Scientist: The problem at this site is mixed chemistry. Arginines and lysines crowd around small hydroxyl side chains, with only a little greasy surface between them, so a binder has to satisfy positive charge and still bury something nonpolar. The target is an HTH cro/C1-type domain-containing protein, from a family best known for binding DNA, and the binder is a minibinder of 87 residues.
Target sequence: MELKQAFGAALKQLRSERKLSQEDFSDVSSRTYLSTLERGLKSPTIEKVDELASVLDVHPLTLLVGCYLLQDNPISLDELVSRIRTELPSEMK
Starting binder, the first incumbent: SNLTAAELRRQLMELGLRIADAVETGGLSERELFDLLPDFYDVAAEAASSPSPFIQRLLQEIFGDDEDNDEIFLRQLARIVRKFAGQ

In silico complex, binder last:
Amino acid sequence: MELKQAFGAALKQLRSERKLSQEDFSDVSSRTYLSTLERGLKSPTIEKVDELASVLDVHPLTLLVGCYLLQDNPISLDELVSRIRTELPSEMK
Amino acid sequence: SNLTAAELRRQLMELGLRIADAVETGGLSERELFDLLPDFYDVAAEAASSPSPFIQRLLQEIFGDDEDNDEIFLRQLARIVRKFAGQ
Repeated sequence: MELKQAFGAALKQLRSERKLSQEDFSDVSSRTYLSTLERGLKSPTIEKVDELASVLDVHPLTLLVGCYLLQDNPISLDELVSRIRTELPSEMK
Repeated sequence: SNLTAAELRRQLMELGLRIADAVETGGLSERELFDLLPDFYDVAAEAASSPSPFIQRLLQEIFGDDEDNDEIFLRQLARIVRKFAGQ
């Protein structure tokens, strides 16, 4: 699954698990734009990812991690977390 | 199996021209948006992996920016579909 498709799938899965409709995002996204995101047709800005995550009641990184876990060369959650811990500079931890 | 590039192109242009007609004649009702747009988006999503240069250029022009205003997006889609229909 390519990156935009993985983001759309992660967004749709998290929205469905929380029992939200696309209209629940109306304050931060048009229904047409949200539909194109979930179908993997558009790439959101960082600010849009923050806004979407706020409606989902998750950290924006939860949405992005879900995207990368669904991507074509998938990585396990544990492997991803371990890599981030290694790659972040000591001063940021 | 999946539709051919020629079939995907035909469906994209057929649905896109119907959307363009609706946009140009006075806008889409909510029902028309819900009937036509999801079908167009589903075909576009299937077509996104097509090797066809026509399809890839079309999709990049329609979906390549982050426009989040429905009216602006639909007018852009109509103009782009009309442009590609003349090629």

Colleague: One caution applies throughout: structures and binding effects alike are computed by a model, not measured, so whether any of these designs really binds is unknown.

Scientist: Begin with Pro51Asp. Pro51 lies in a binder loop and has no steady contact with the target. Should I expect this edit to boost binding?

Colleague: No, expect no real change in predicted binding, so the incumbent stays. Asp51 finds no steady contact either. The likely reason is simply that the position sits away from the interface.

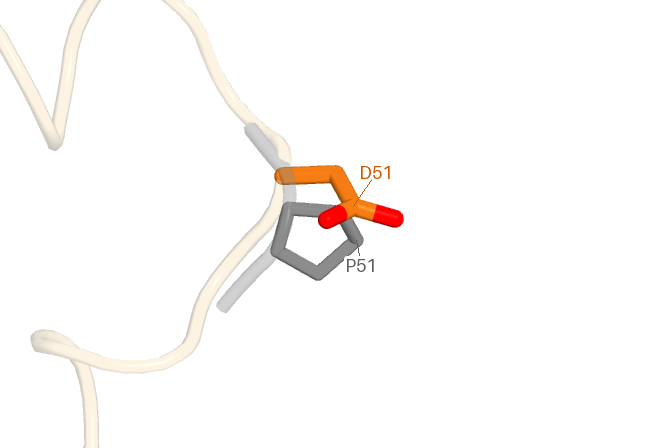
Close-up of Pro51Asp, with the old side chain gray, the new one orange and target residues blue; no target residue is close enough to be drawn. Only one of the repeated predictions is pictured each time, with dashes for its possible hydrogen bonds; some don't hold up in repeat predictions, and the text doesn't count them.

Scientist: Next, Phe63Leu. Phe63, on the binder's third helix, lies against the target's Thr36, Leu41 and Lys42. True or false: this mutant binds the target less tightly than the incumbent does?

Colleague: True, and by a wide margin in the predictions; the incumbent stays. The model no longer settles on a reliable pose, so there are no new contacts to read. My inference is that leucine is too small to replace the aromatic ring.

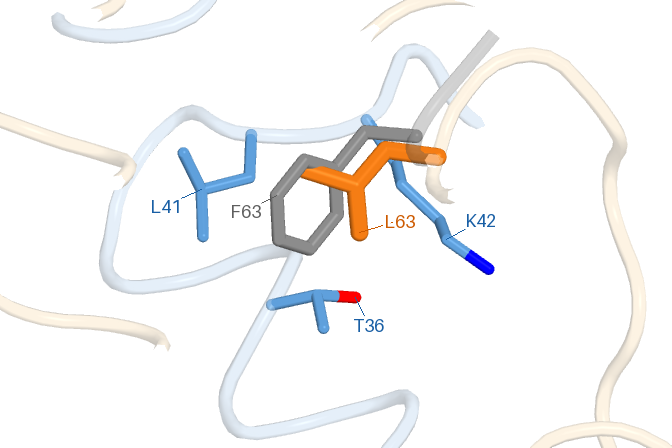
Close-up of Phe63Leu beside target residues Thr36, Leu41 and Lys42.

Scientist: Then Phe73Tyr, on the binder's fourth helix. Phe73 touches the target's Thr32 and Lys42. Is the mutant worth synthesizing if my goal is tighter binding?

Colleague: No, it is predicted to bind worse, and the incumbent stays. Tyr73 keeps Thr32 but loses Lys42. The added hydroxyl may be unwelcome where a plain ring sat, though that is an inference.

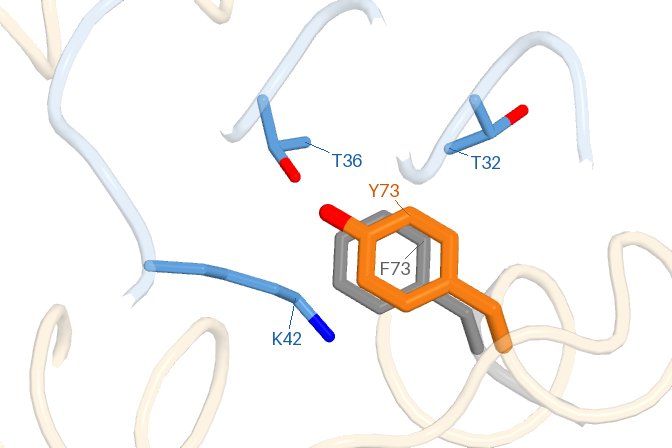
Close-up of Phe73Tyr beside target residues Thr32, Thr36 and Lys42.

Scientist: Good or bad for binding: Tyr41Ala + Phe73Trp? Tyr41, on the binder's second helix, spans the target's Thr32, Ser35, Thr36, Arg39 and Leu41, while Phe73 still touches Thr32 and Lys42.

Colleague: Bad: predicted binding falls far below the incumbent, which stays. No dependable pose emerges. Alanine removes nearly all of Tyr41's contact surface, a plausible cause, but the two edits came together and the blame can't be divided.

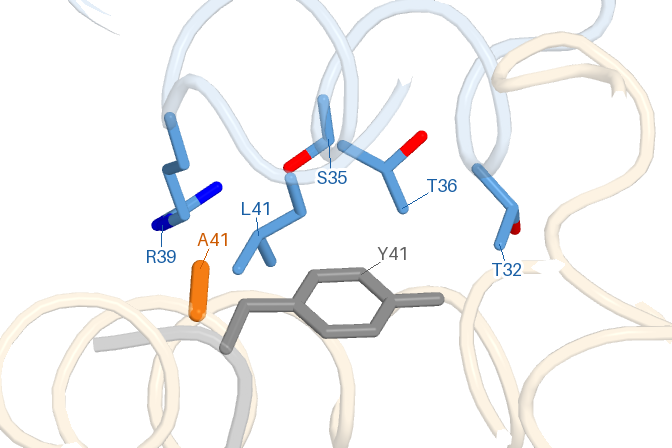
Close-up of Tyr41Ala, laid onto the earlier design's pose, beside target residues Thr32, Ser35, Thr36, Arg39 and Leu41.

Scientist: Before I put Tyr41Glu on the order sheet, tell me: does swapping that same broad tyrosine for an acid hurt binding to the target?

Colleague: No, it's predicted to be essentially neutral, and the incumbent stays. Glu41 forms a salt bridge with the target's Arg39, hydrogen-bonds to Thr36, and still touches target Leu41. Contact with Thr32 and Ser35 goes, and binder Asp68 loses its side-chain hydrogen bonds to Ser30. Charge pairing probably offsets the lost ring and those losses.

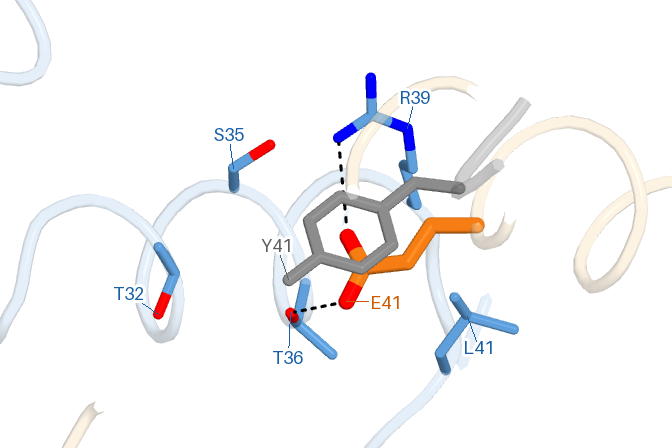
Close-up of Tyr41Glu beside target residues Thr32, Ser35, Thr36, Arg39 and Leu41.

Scientist: Now Tyr41Leu + Ala48Gln. Tyr41 has the broad contacts we've described; Ala48, further along the same helix, has no steady contact. Should I expect a boost?

Colleague: Yes, a boost is predicted, and this mutant becomes the incumbent. Leu41 keeps the target's Thr36, Arg39 and Leu41. Gln48 reaches target Leu41 too, and its side chain hydrogen-bonds to the backbone of Gly40. That new polar contact may help, but the pair was tried together, so neither edit earns the credit alone.

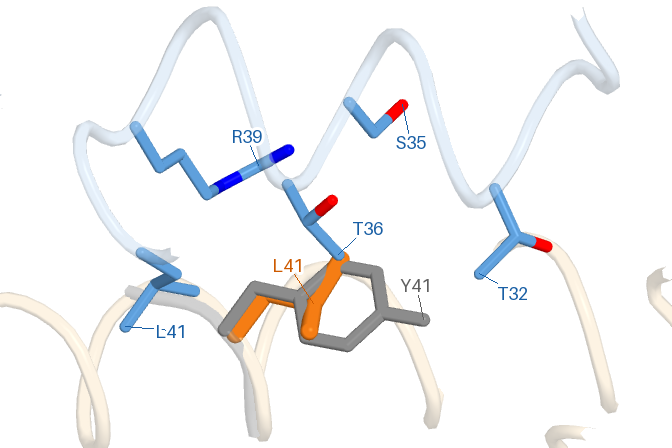
Close-up of Tyr41Leu beside target residues Thr32, Ser35, Thr36, Arg39 and Leu41.

Scientist: Take Gln11Ile + Gln48Ala on that new incumbent. Gln11, on the first helix, has no steady contact; Gln48 has the Gly40 and Leu41 contacts you just gave. True or false: this mutant binds less tightly?

Colleague: True, much less tightly by prediction, so the incumbent stays. The pose is unreliable. Alanine can't make Gln48's side-chain hydrogen bond, but whether that loss or the isoleucine does the damage is unresolved.

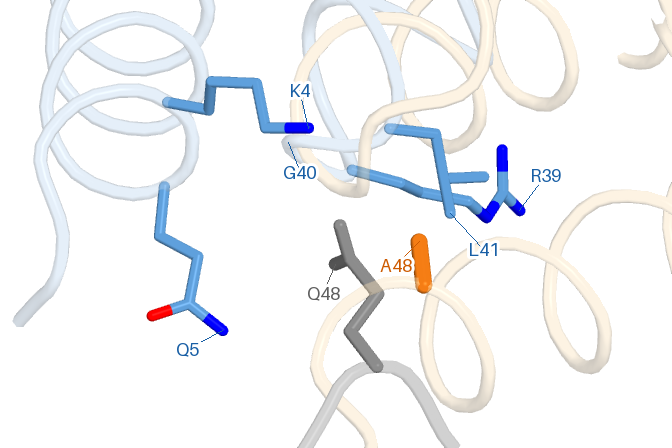
Close-up of Gln48Ala, laid onto the earlier design's pose, beside target residues Lys4, Gln5, Arg39, Gly40 and Leu41.

Scientist: Is Phe63Leu + Asp70Gln worth synthesizing for tighter binding? Phe63 still lies on Thr36, Leu41 and Lys42 of the target. Asp70, on the fourth helix, hydrogen-bonds to Ser30 and Thr32.

Colleague: No, it's predicted to bind far worse, and the incumbent stays. Again no trustworthy pose forms. Phe63Leu alone was already heavily disfavored in the starting design, so this mutant says little about glutamine at position 70.

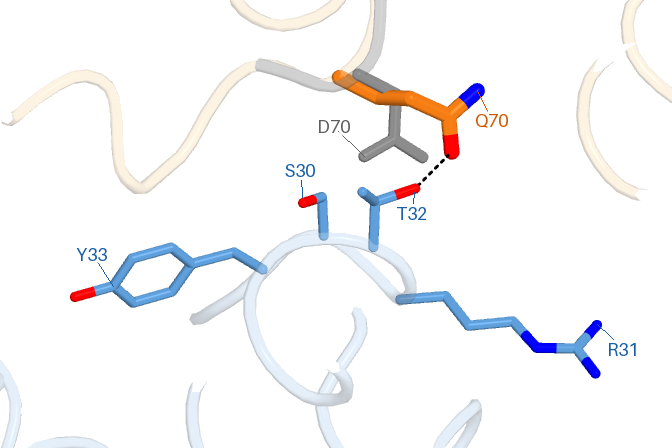
Close-up of Asp70Gln beside target residues Ser30, Arg31, Thr32 and Tyr33.

Scientist: Good or bad for binding: Ala44Glu? Ala44 is on the second helix, against the target's Leu41.

Colleague: Bad, with a large predicted loss; the incumbent stays. The model can't place this mutant with confidence. Glutamate is bigger than alanine and charged, a poor match for a leucine, which is the likely reason.

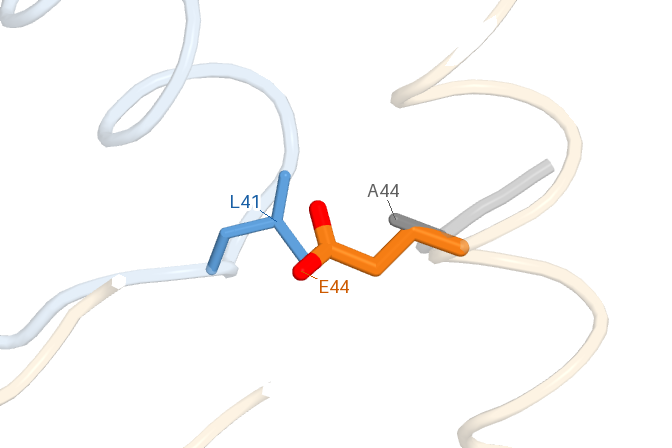
Close-up of Ala44Glu, laid onto the earlier design's pose, beside target residue Leu41.

Scientist: Before I put Asp70Thr on the order sheet, tell me: does it hurt binding? Here Asp70 is edited alone, with its hydrogen bonds to Ser30 and Thr32 at stake.

Colleague: Yes, predicted binding suffers badly, and the incumbent stays. No reliable pose remains. Threonine is shorter and lacks the negative charge, which probably matters on such a basic, hydroxyl-rich surface.

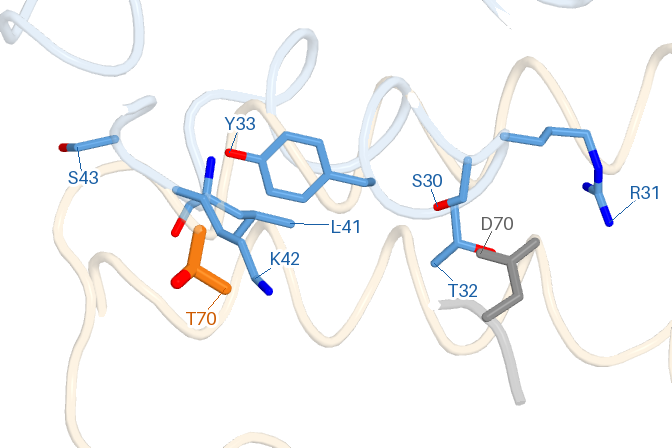
Close-up of Asp70Thr, laid onto the earlier design's pose, beside target residues including Ser30, Arg31, Thr32 and Tyr33.

Scientist: Should I expect Gln48Thr + Phe63Arg to boost binding? Gln48 contacts Gly40 and Leu41 of the target; Phe63 contacts Thr36, Leu41 and Lys42.

Colleague: No, expect a steep decline; the incumbent stays. The pose is lost. Arginine puts positive charge near the target's Lys42, a likely problem, though the threonine edit could contribute.

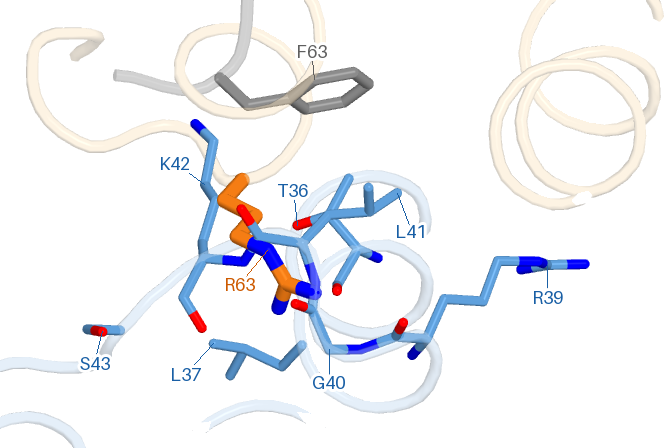
Close-up of Phe63Arg, laid onto the earlier design's pose, beside target residues including Thr36, Leu41 and Lys42.

Scientist: Leu33Met next. Leu33 is on the second helix with no steady target contact. True or false: the mutant binds less tightly than the incumbent?

Colleague: False; predicted binding is roughly equal, and the incumbent stays. Met33 only grazes the target's Thr32. Both side chains are nonpolar and similar in size, so little changes.

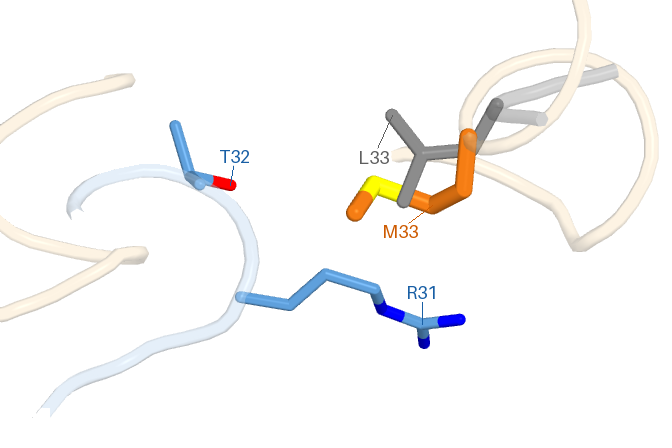
Close-up of Leu33Met beside target residues Arg31 and Thr32.

Scientist: Is Pro38Asn worth synthesizing if I want tighter binding? Pro38, also on the second helix, makes only marginal contact with the target's Arg39.

Colleague: Yes, likely worth it: predicted binding improves, and this mutant is the new incumbent. Asn38 lightly touches Ser35 as well as Arg39, and binder Leu41 now meets Ser35. Asp68 gives up a backbone hydrogen bond to Ser30. A polar side chain probably suits this polar patch better, though such slight contacts don't fully explain the gain.

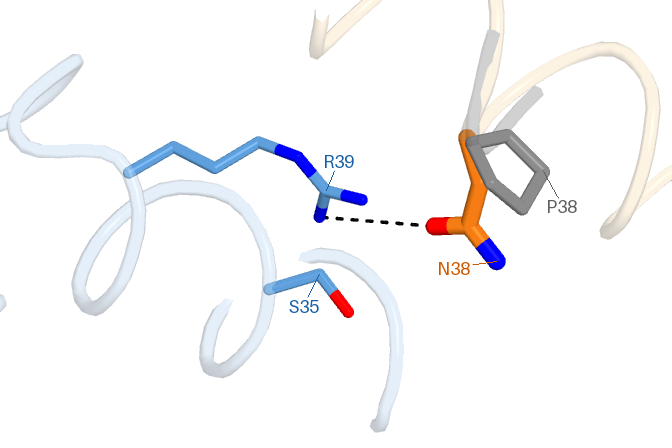
Close-up of Pro38Asn beside target residues Ser35 and Arg39.

Scientist: Good or bad for binding: Phe63Trp? It keeps an aromatic ring against Thr36, Leu41 and Lys42.

Colleague: Bad, and strongly so in the predictions; the incumbent stays. Trp63 touches the same three residues, but its neighbors lose out: binder Leu41 leaves Thr36, Asp65 loses its salt bridge with Lys42, and Asp66 loses Tyr33. The larger ring probably crowds the site.

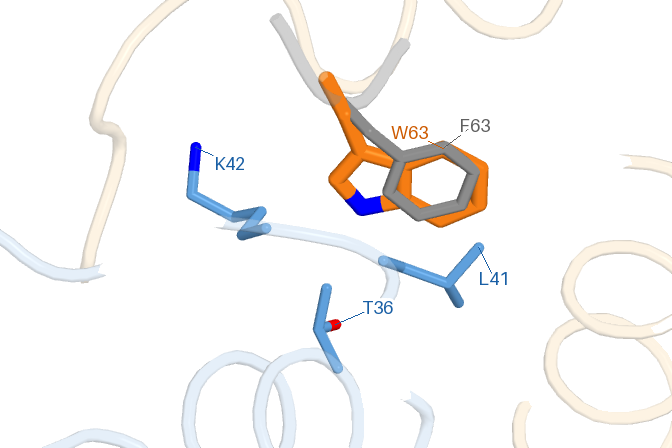
Close-up of Phe63Trp beside target residues Thr36, Leu41 and Lys42.

Scientist: Before I put Gln48Val + Glu67Arg on the order sheet, tell me: does it hurt binding? Gln48 has its Gly40 and Leu41 contacts; Glu67, in a loop, hydrogen-bonds to Lys42 through its own backbone.

Colleague: No, it's predicted to be essentially neutral, and the incumbent stays. Val48 only brushes target Leu41, while Arg67 keeps the backbone hydrogen bond. That bond doesn't depend on the side chain, which may be why the charge swap is tolerated.

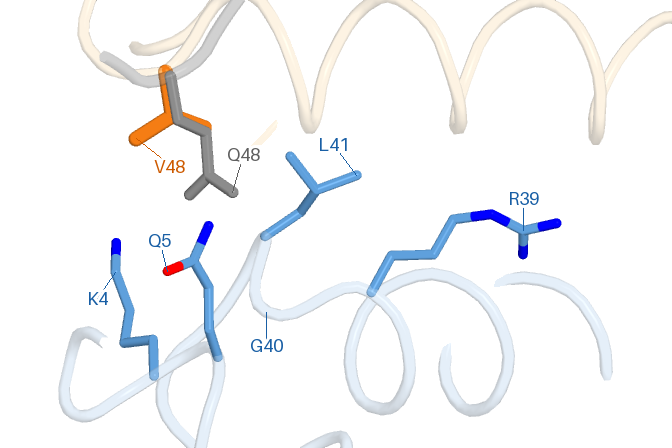
Close-up of Gln48Val beside target residues Lys4, Gln5, Arg39, Gly40 and Leu41.

Scientist: Should I expect Asp42Leu + Phe63Asn to boost binding? Asp42, on the second helix, forms a salt bridge with the target's Arg39, and Phe63 keeps its usual three contacts.

Colleague: No, expect a large decline; the incumbent stays. No dependable pose appears. Leucine can't pair with Arg39 and asparagine has no ring, so either edit could be responsible.

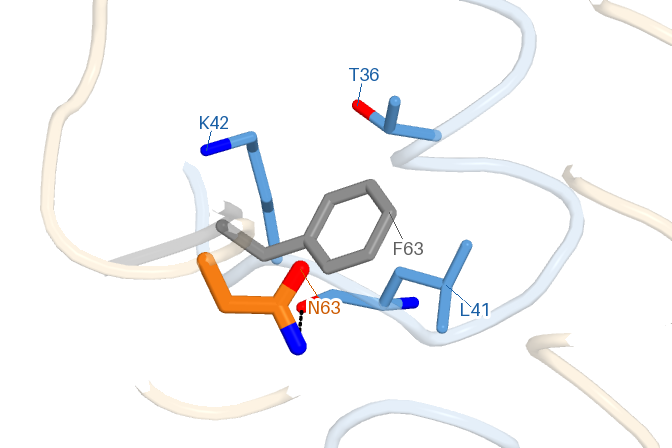
Close-up of Phe63Asn beside target residues Thr36, Leu41 and Lys42.

Scientist: Consider Leu41Phe + Leu77Phe. Binder Leu41 touches the target's Ser35, Thr36, Arg39 and Leu41; Leu77, on the fourth helix, touches nothing steadily. True or false: this mutant binds less tightly?

Colleague: False; it's predicted to bind more tightly, and it becomes the incumbent. Phe41 keeps those contacts and adds Thr32, while Phe77 still has no steady contact. Asp68 regains its backbone hydrogen bond to Ser30, though Asp70 loses one to the backbone of Thr32. The broader ring at 41 is the likelier source of the gain, but the edits weren't separated.

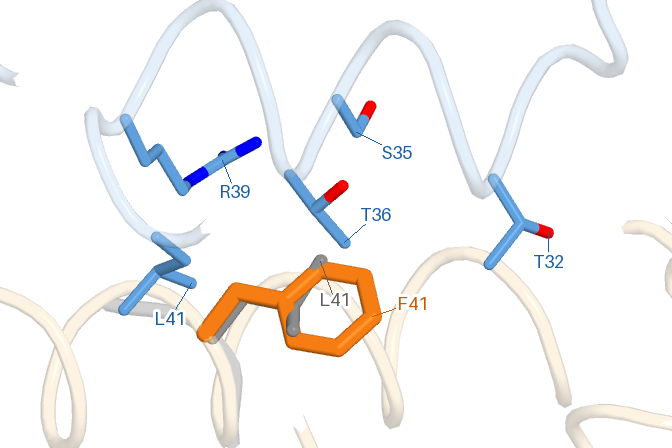
Close-up of Leu41Phe beside target residues Thr32, Ser35, Thr36, Arg39 and Leu41.

Scientist: Which design is best overall, and how does it compare with the start?

Colleague: This incumbent is the overall best, predicted to bind far better than the start, with a confident modelled interface. It carries Pro38Asn, Tyr41Phe, Ala48Gln and Leu77Phe.
Final binder: SNLTAAELRRQLMELGLRIADAVETGGLSERELFDLLNDFFDVAAEAQSSPSPFIQRLLQEIFGDDEDNDEIFLRQFARIVRKFAGQ

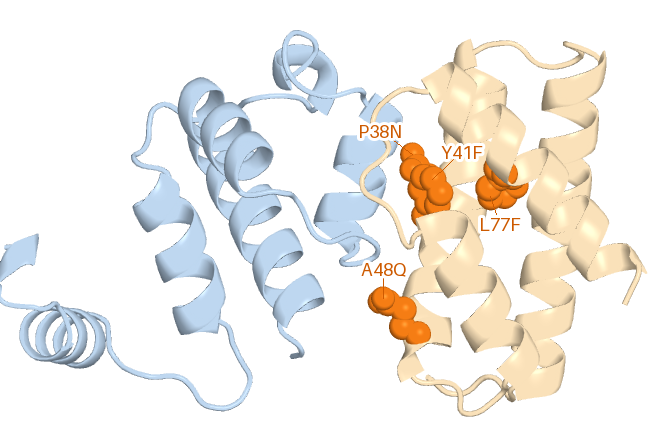
The whole final complex, with the target pale blue, the binder pale orange, and the side chains that differ from the start shown as orange spheres.

Scientist: So what does this target want from a binder?

Colleague: The predictions favor phenylalanine at 63, against the target's Thr36, Leu41 and Lys42: leucine and tryptophan each fail alone, and arginine and asparagine fail in combinations. They also favor phenylalanine at 73, since tyrosine is worse. Position 41 wants broad, mostly nonpolar contact; phenylalanine is in the best design, though glutamate matches the original tyrosine by pairing with Arg39.

Around that core, keep acids facing the basic and hydroxyl-rich surface. Asp70 is supported by the threonine result; Asp42, Asp65 and Asp68 are supported mainly by their modelled contacts with Arg39, Lys42, Ser30 and Lys48. Keep position 44 small, because glutamate there is strongly disfavored beside target Leu41. Asparagine suits 38. Glutamine at 48 is reasonable but not clearly essential, as valine is tolerated alongside Glu67Arg. Avoid shrinking, enlarging or charging position 63, and expect little from edits at 33 or 51.